Side-chain changes in an antibody Fv modelled against an RNA-binding protein

The target is an RNA-binding protein from an Actinomycetes bacterium, possibly a single domain of it.

Target sequence: MDEWRTYSVSLVSLDSPGEVDEFYKYRGDHLPEEGEIIDVVRFLRGRRIRARVTRVDANYKPQIAATQID

Starting Fv, with VH and VL each numbered sequentially: VH: QVQLQQSGPGLVKPSQTLSLTCGISGDPIATENAAWNWLRQSPSRGLEWLGRTYYLGIWDNDYAVSMKSRITINPDTSRNQFSLQLNSVTPEDTAVYYCARLSGTEIGGRIIRHMVWGRGTLVTVSS VL: QSVLTQPPSASGTPGQRVTISCSGSSSNIGRRSGNWYQQVPGKPPKLLIYYNNQRPSGVSDRFSGSKSGTSASLAISGLQSEDEADYYCEALDIRLDIDVFGGGTKLTVL

Computed backbone of the complex, before any changes:
């Protein structure tokens, strides 16, 4: 059984600023740390976006906030 | 075009498990561009979202809070289909059940999400 | 029990304008775009309005959508007998991390 999880990400993105009709997801076996660079997936469009984690809070949804870096 | 074909029994006895299947044509189920949903509709409750399954390198599920204790949604990549199992049904589970594909379409540089729905299956829970 | 709240019914006479409201919260309509679906009896729901106020190809311009604060609104101008249907609003909810729906509004054309 795969122990990895899918986490929702609040992303500041150059491709979809403002009102956004898509979720962003991160796959990992644990929550990332603030400042970590992660790959984020545009849910329903499959593209990978590299982003820097700006907030992690296990008690808030989405649990991860990040900013696109490239 | 993606099309959805629902199947399963229309009558289920109370306390048993409701089982439905949704076949998919026109796209593989293991696409990262879609999520695969079950919904239901009844006169007393209107439209209710039940849950979904989706693939992002691994399969994962989301279920409505009210349904979590009784619901299972499973993908079957070899048959290109996904199923709904709802345990311990009561007459209040009588509804038209829909499977639906949620996807994103790019229009004018924006990603626009929408659902494409199956035809629906009336399931009656009755002795 | 629906997350988004709609009136259970609405009515109008041919030629009139009718509006259908959809009340949500800051976690859904307030932060994300809303969609509307039309369901003619005996058929599954069909996308009518997306991204608050956009119409798919083939949807009449008599249908319009809008959003203000945490509420969305569907307007139908020049009401016709074929507009008699159920109408559902939908949005993403950032707290629940899922799509949420209204309970539906049955529109009757008198």
């Amino acid at each position: 059984m795969d122990e990895w999880r899918t986490y929702s990400v609040s992303l500041v993105s150059l491709d979809s600023p403002g009102e956004v009709d898509e979720f962003y997801k991160y796959r990992g076996d644990h929550l990332p740390e603030e400042g970590e660079i992660i790959d984020v997936v545009r849910f329903l469009r499959g593209r990978r976006i590299r982003a820097r984690v700006t907030r992690v809070d296990a008690n808030y949804k989405p649990q991860i906030a990040a900013t696109q870096i490239d | 075009q993606v099309q959805l074909q629902q199947s399963g029994p229309g009558l289920v006895k109370p306390s048993q498990t409701l089982s439905l299947t949704c076949g998919i044509s026109g796209d593989p189920i293991a696409t990262e561009n879609a999520a695969w949903n079950w919904l239901r509709q009844s006169p007393s409750r209107g439209l209710e979202w039940l849950g979904r399954t989706y693939y992002l390198g691994i399969w994962d599920n989301d279920y409505a809070v009210s349904m979590k204790s009784r619901i299972t949604i499973n993908p079957d990549t070899s048959r290109n289909q996904f199923s709904l199992q709802l345990n311990s049904v009561t007459p209040e589970d009588t509804a038209v059940y829909y499977c639906a594909r949620l996807s994103g379409t790019e229009i004018g540089g924006r990603i626009i999400r929408h659902m494409v729905w199956g035809r629906g299956t009336l399931v009656t829970v009755s002795s | 029990q629906s997350v988004l709240t709609q009136p259970p019914s609405a009515s109008g006479t041919p030629g009139q304008r009718v509006t259908i409201s959809c009340s949500g919260s800051s976690s859904n309509i307030g932060r994300r775009s809303g969609n509307w679906y039309q369901q003619v009896p005996g058929k599954p729901p069909k996308l009518l309005i997306y991204y608050n106020n956009q119409r798919p190809s083939g949807v009449s311009d008599r249908f319009s959508g809008s959003k203000s604060g945490t509420s969305a609104s569907l307007a139908i101008s020049g009401l016709q007998s074929e507009d008699e249907a159920d109408y559902y609003c939908e949005a993403l909810d950032i707290r629940l991390d899922i799509d949420v729906f209204g309970g539906g509004t049955k529109l009757t054309v008198l």

All structures and changes in binding described here are predictions, not measurements.

In the first trial, VH Asn33Ser + VH Glu106Trp is predicted to be tolerated, with no clear gain, so the starting design remains the baseline. Position 33, in CDR-H1, only grazes target Leu44, Arg45 and Gly46 with either side chain. In CDR-H3, Glu106 gives up a salt bridge to target Arg45, while the tryptophan lies against Arg42 and Arg45. Aromatic rings pack well on arginine, which may offset the lost charge pair.

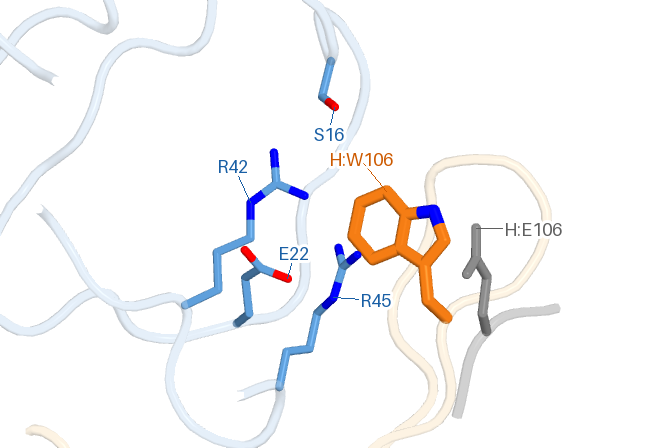
VH Glu106Trp with target Glu22, Arg42 and Arg45; the old side chain is gray, the new one orange and the target residues blue. Each close-up shows one of several predicted models, with close polar atoms joined by dashes; the description keeps to bonds found in a majority of the models.

VH Ala35Leu + VH Gly104Ser gives a predicted loss and is dropped. In the baseline, Ala35 of CDR-H1 rests on target Phe43, and Gly104 of CDR-H3 brushes Leu44 and Arg45. The variant cannot be placed reliably on the target. Both changes add bulk, so crowding is possible, but neither can be singled out.

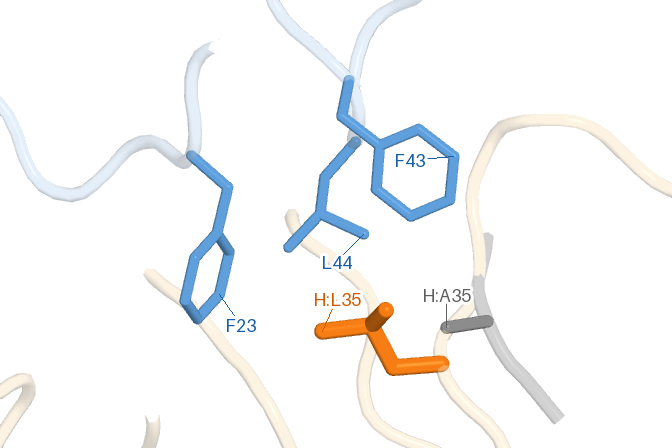
VH Ala35Leu with target Phe23, Phe43 and Leu44.

VH Gly104Glu is predicted to be advantageous and becomes the baseline. Where glycine made little contact, glutamate forms a salt bridge with target Arg42 and packs against Leu44 and Arg45. A long acidic side chain appears to suit this arginine-rich stretch. The gain comes even though VH Ile111 loses its packing on both arginines and VL Ser33 loses a hydrogen bond to target Asp21.

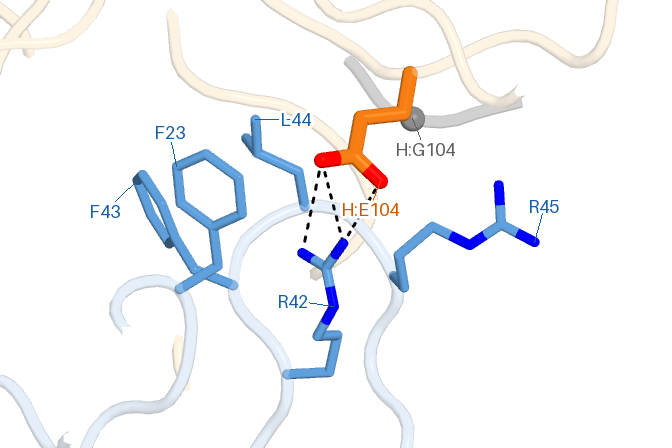
VH Gly104Glu with target Arg42, Leu44 and Arg45.

With VH Asp60Tyr, computed binding goes down, and the aspartate stays. This CDR-H2 residue hydrogen-bonds to target Thr6, whereas the tyrosine lies against Arg27 instead. VH Leu56 also loses contact with target Lys25. The ring seems a poor substitute for a short polar bond to the strand, even with new contacts between VH Glu32 and target Gly46.

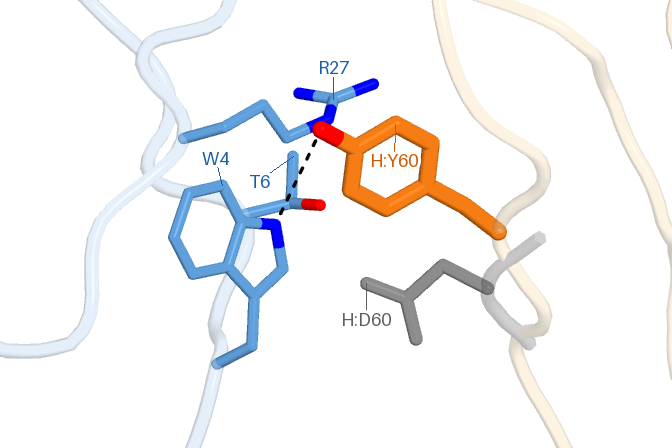
VH Asp60Tyr with target Trp4, Thr6 and Arg27.

VH Glu104Gly + VL Asp97Glu is predicted to be damaging and is not kept. In CDR-L3, Glu97 preserves the aspartate's hydrogen bond to target Ser8 and salt bridge to Lys25, and also reaches Phe23 and Lys61. The return to glycine at VH 104, however, removes the salt bridge to target Arg42. That reversal of an earlier gain is the likelier cause, leaving the effect of VL Glu97 alone unknown.

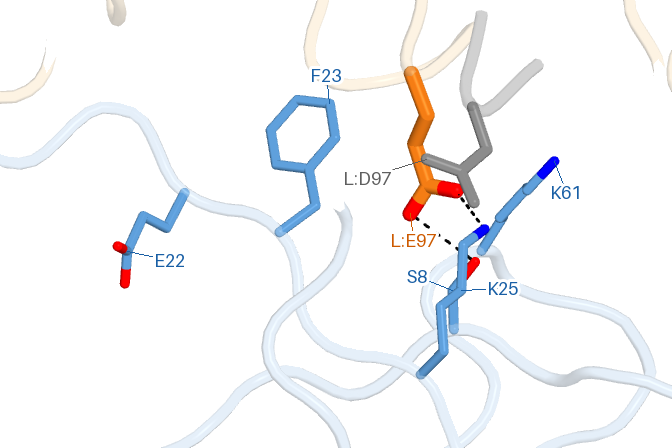
VL Asp97Glu with target Ser8, Phe23, Lys25 and Lys61.

For VH Tyr54Trp the outcome is a predicted loss, and the baseline stands. Tyr54, in CDR-H2, sets its ring against target Phe43. Tryptophan is also aromatic, but its larger ring system may not fit there. The modelled complex is too uncertain to show its contacts.

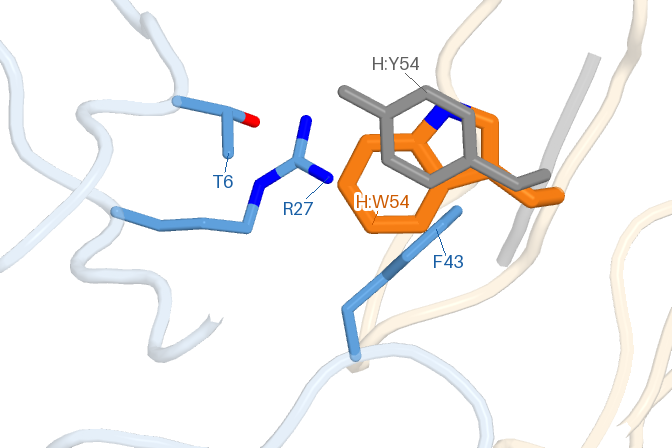
VH Tyr54Trp with target Thr6, Arg27 and Phe43.

Computed binding goes down sharply with VH Leu56Phe, which is discarded. This CDR-H2 leucine lies against target Lys25, Val41 and Phe43, a largely nonpolar surface. No dependable binding arrangement emerges with phenylalanine, suggesting that shape matters here as well as hydrophobicity.

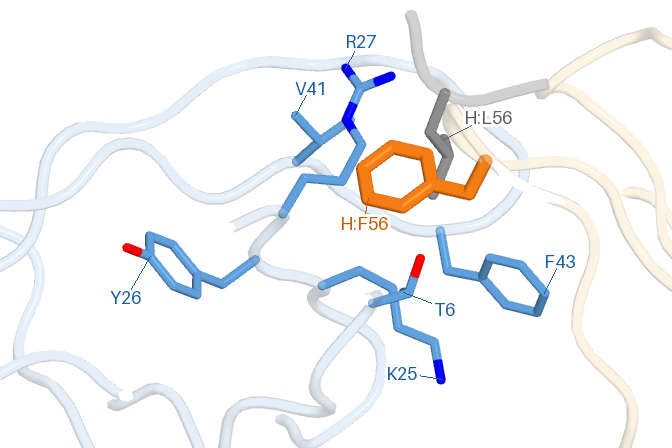
VH Leu56Phe with target Lys25, Val41 and Phe43.

VH Asn33Gly is predicted to be highly damaging and is set aside. Asn33 only skims target Leu44, Arg45 and Gly46, so its contacts do not explain the result, and the variant's position on the target is unresolved. Since serine was tolerated in a paired change, glycine may act by making CDR-H1 too flexible.

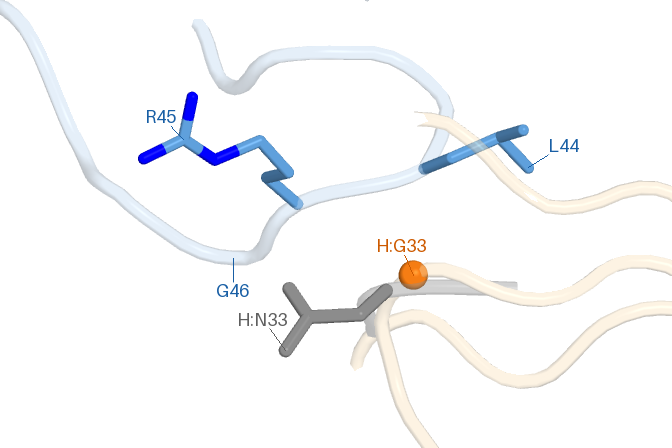
VH Asn33Gly with target Leu44, Arg45 and Gly46.

VH Ala35Pro brings a large predicted loss, so alanine is retained. In this baseline Ala35 makes only light contact with target Phe43 and Leu44, and the proline variant yields no trustworthy complex. Proline removes a backbone NH and restricts the chain, which could distort this end of CDR-H1.

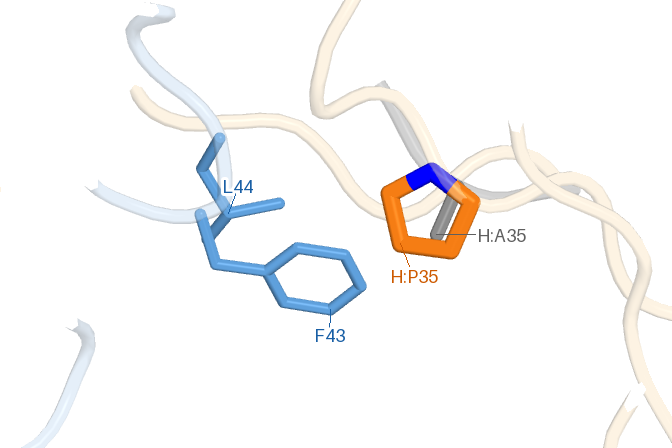
VH Ala35Pro with target Phe43 and Leu44.

With VL Arg32Ile, computed binding goes up, and the change is carried forward. The CDR-L1 arginine had only a glancing contact with target Glu22, while isoleucine packs against Phe23. A nonpolar side chain on that ring is plausibly worth more than a charge with no firm partner. Elsewhere, VH Glu104 gains a salt bridge to target Arg45, and VH Glu32 meets Gly46.

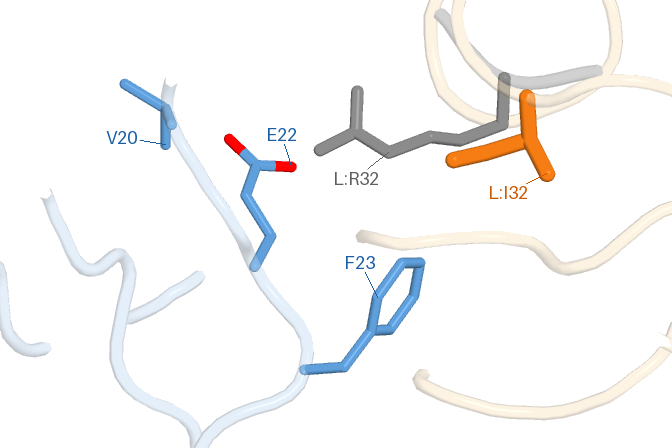
VL Arg32Ile with target Val20, Glu22 and Phe23.

VL Ser33Gly + VL Leu92Met gives a predicted gain, and both changes join the baseline. Position 33, in CDR-L1, has no persistent target contact before or after. In CDR-L3, methionine lies against target Phe23 as leucine did. New packing appears in VH, with Leu102 on target Phe43 and Ile111 on Arg45. The flexible methionine or the glycine may let the interface settle more closely, but their effects cannot be separated.

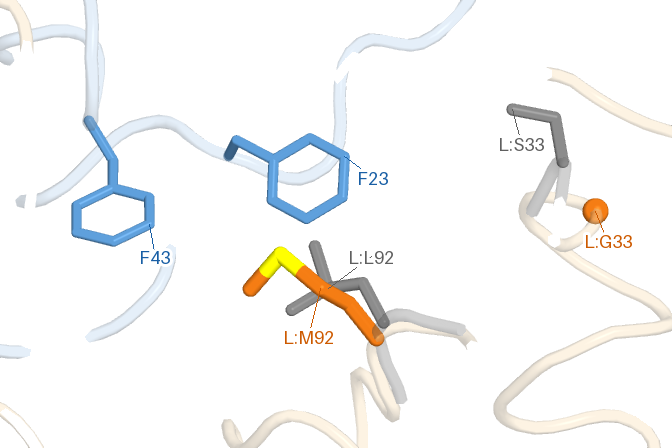
VL Ser33Gly + VL Leu92Met with target Phe23 and Phe43.

VH Ile111Val is predicted to be tolerated, without displacing the baseline. The CDR-H3 isoleucine packs against target Arg45, whereas the shorter valine only brushes Arg42 and Arg45. VH Asp60 meanwhile gains a salt bridge to target Arg27. Either the lost packing matters little or this new pairing compensates.

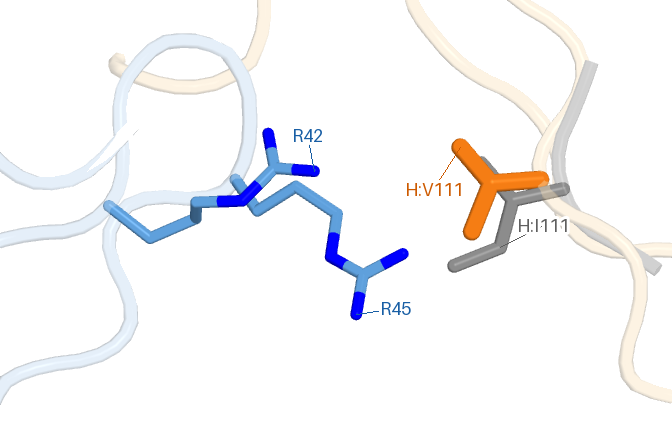
VH Ile111Val with target Arg42 and Arg45.

VH Glu104Asp is predicted to be damaging, and glutamate is kept. Aspartate holds the salt bridge to target Arg42 but only packs against Arg45, which glutamate also pairs with. VH Glu32 loses its backbone hydrogen bond to target Arg45, and VH Leu102 comes away from Phe43. With the charge unchanged, the shorter reach is the probable cause.

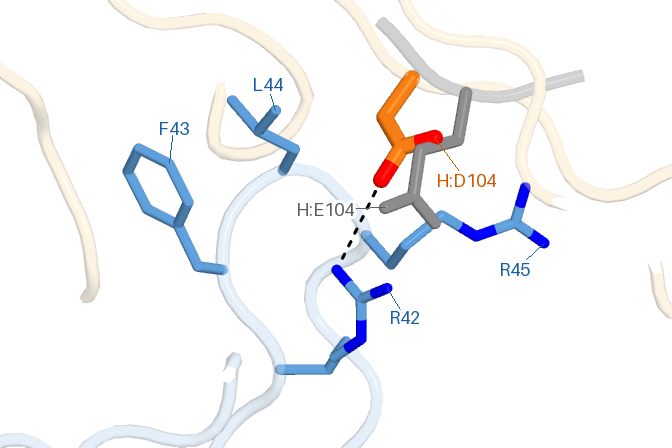
VH Glu104Asp with target Arg42, Leu44 and Arg45.

A large predicted loss follows VH Gly57Asp + VL Asp97Gly, and neither change is retained. In CDR-H2, Asp57 makes a salt bridge with target Arg48, which glycine scarcely reached. VL Gly97, though, forfeits the hydrogen bond to target Ser8 and the salt bridge to Lys25. VH Leu56 also leaves target Phe43, and VH Glu32 loses its hold on Arg45 and Gly46. The missing VL anchor, a disturbed CDR-H2, or both could be responsible.

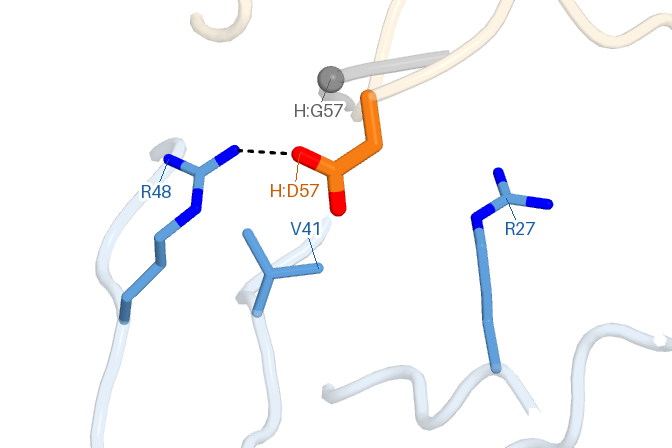
VH Gly57Asp with target Arg27, Val41 and Arg48.

VH Ser103Asn leaves computed binding essentially level, and the baseline is unchanged. The CDR-H3 serine just touches target Leu44, and asparagine has no consistent partner. VH Ile111 also loses its packing on target Arg45, again suggesting that this contact is dispensable.

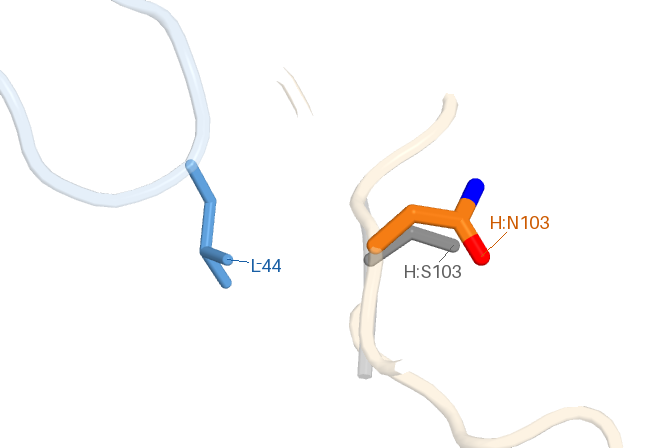
VH Ser103Asn with target Leu44.

With VH Leu56Val, computed binding goes down steeply, so leucine stays. Leu56 packs against target Val41 and Phe43 and makes a backbone hydrogen bond to Arg27. The valine variant has no reliably modelled complex. Since both a larger and a smaller nonpolar residue fare badly, this site appears to depend on leucine's length and branching.

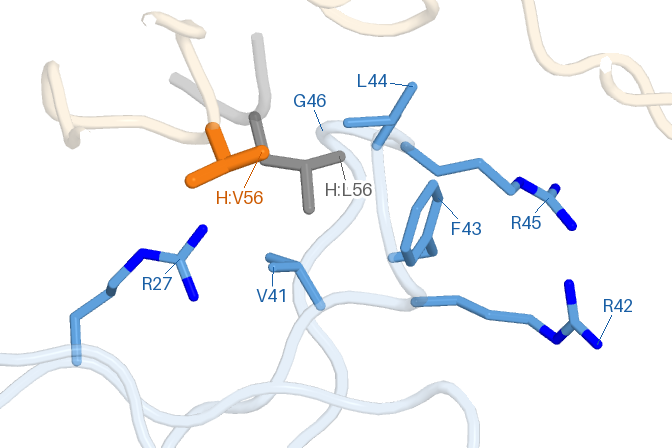
VH Leu56Val with target Arg27, Val41 and Phe43.

VH Ile111Val + VL Ile98Val is predicted to be tolerated but offers no clear advantage and is not adopted. VH Val111 again trades packing on target Arg45 for light contact with Arg42 and Arg45. VL position 98, in CDR-L3, has no lasting target contact with either residue, which probably explains why trimming it matters little.

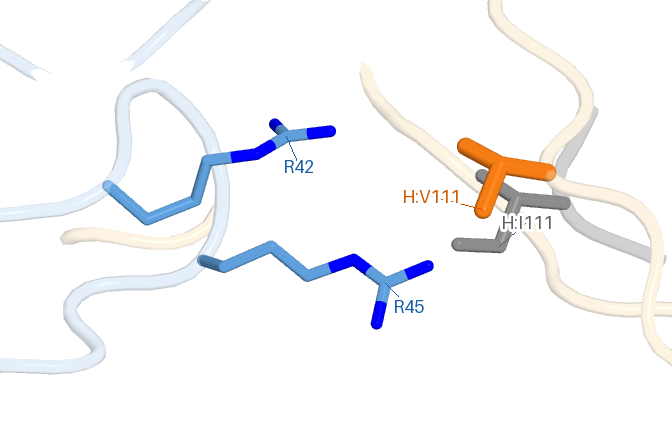
VH Ile111Val with target Arg42 and Arg45.

VH Glu104Pro is predicted to be severely damaging and is discarded. Proline packs against target Leu44 and Arg45 but cannot form glutamate's salt bridges to Arg42 and Arg45. VH Glu32 also loses its contacts with target Arg45, Gly46 and Arg48, while VH Ile58 gains packing on Trp4 and Arg5. Loss of charge and a stiffer loop may together shift the interface.

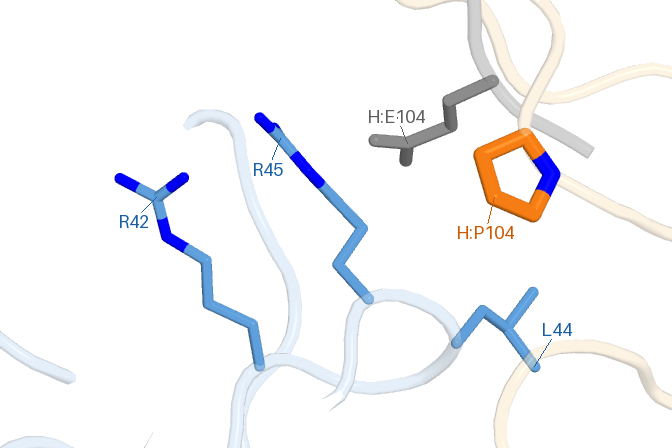
VH Glu104Pro with target Arg42, Leu44 and Arg45.

The best design overall carries VH Gly104Glu + VL Arg32Ile + VL Ser33Gly + VL Leu92Met. It shows a large predicted gain over the starting Fv, and its interface is modelled with moderate confidence.

Final Fv: VH: QVQLQQSGPGLVKPSQTLSLTCGISGDPIATENAAWNWLRQSPSRGLEWLGRTYYLGIWDNDYAVSMKSRITINPDTSRNQFSLQLNSVTPEDTAVYYCARLSETEIGGRIIRHMVWGRGTLVTVSS VL: QSVLTQPPSASGTPGQRVTISCSGSSSNIGRIGGNWYQQVPGKPPKLLIYYNNQRPSGVSDRFSGSKSGTSASLAISGLQSEDEADYYCEAMDIRLDIDVFGGGTKLTVL

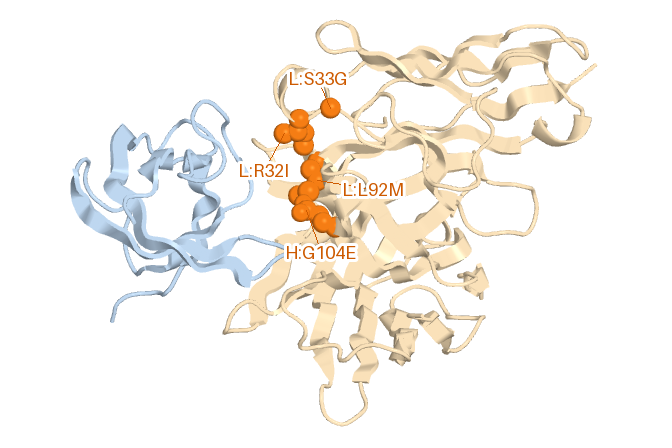
The final complex, with the target pale blue, the Fv pale orange and side chains that differ from the start as orange spheres.

Against this target, the predictions favor well-placed acids beside closely fitted nonpolar side chains. Target Arg42 and Arg45 are best served by glutamate at VH 104, ahead of aspartate, glycine or proline. Other acids in the modelled interface are VH Glu32 at target Arg48, VH Asp60 at Thr6, and VL Asp97 at Ser8 and Lys25. Target Phe43 is surrounded by residues including VH Ala35, Tyr54, Leu56 and Leu102, with leucine strongly preferred at 56. Target Phe23 takes nonpolar partners, VL Ile32 and Met92, although the methionine was tested only together with VL Gly33.

The predictions argue against larger rings at VH 54, 56 and 60, valine at VH 56, glycine at VH 33, proline at VH 35 or 104, and removing the VL 97 acid while adding one at VH 57. The conservative changes tried at VH 103, VH 111 and VL 98 make little difference to computed binding.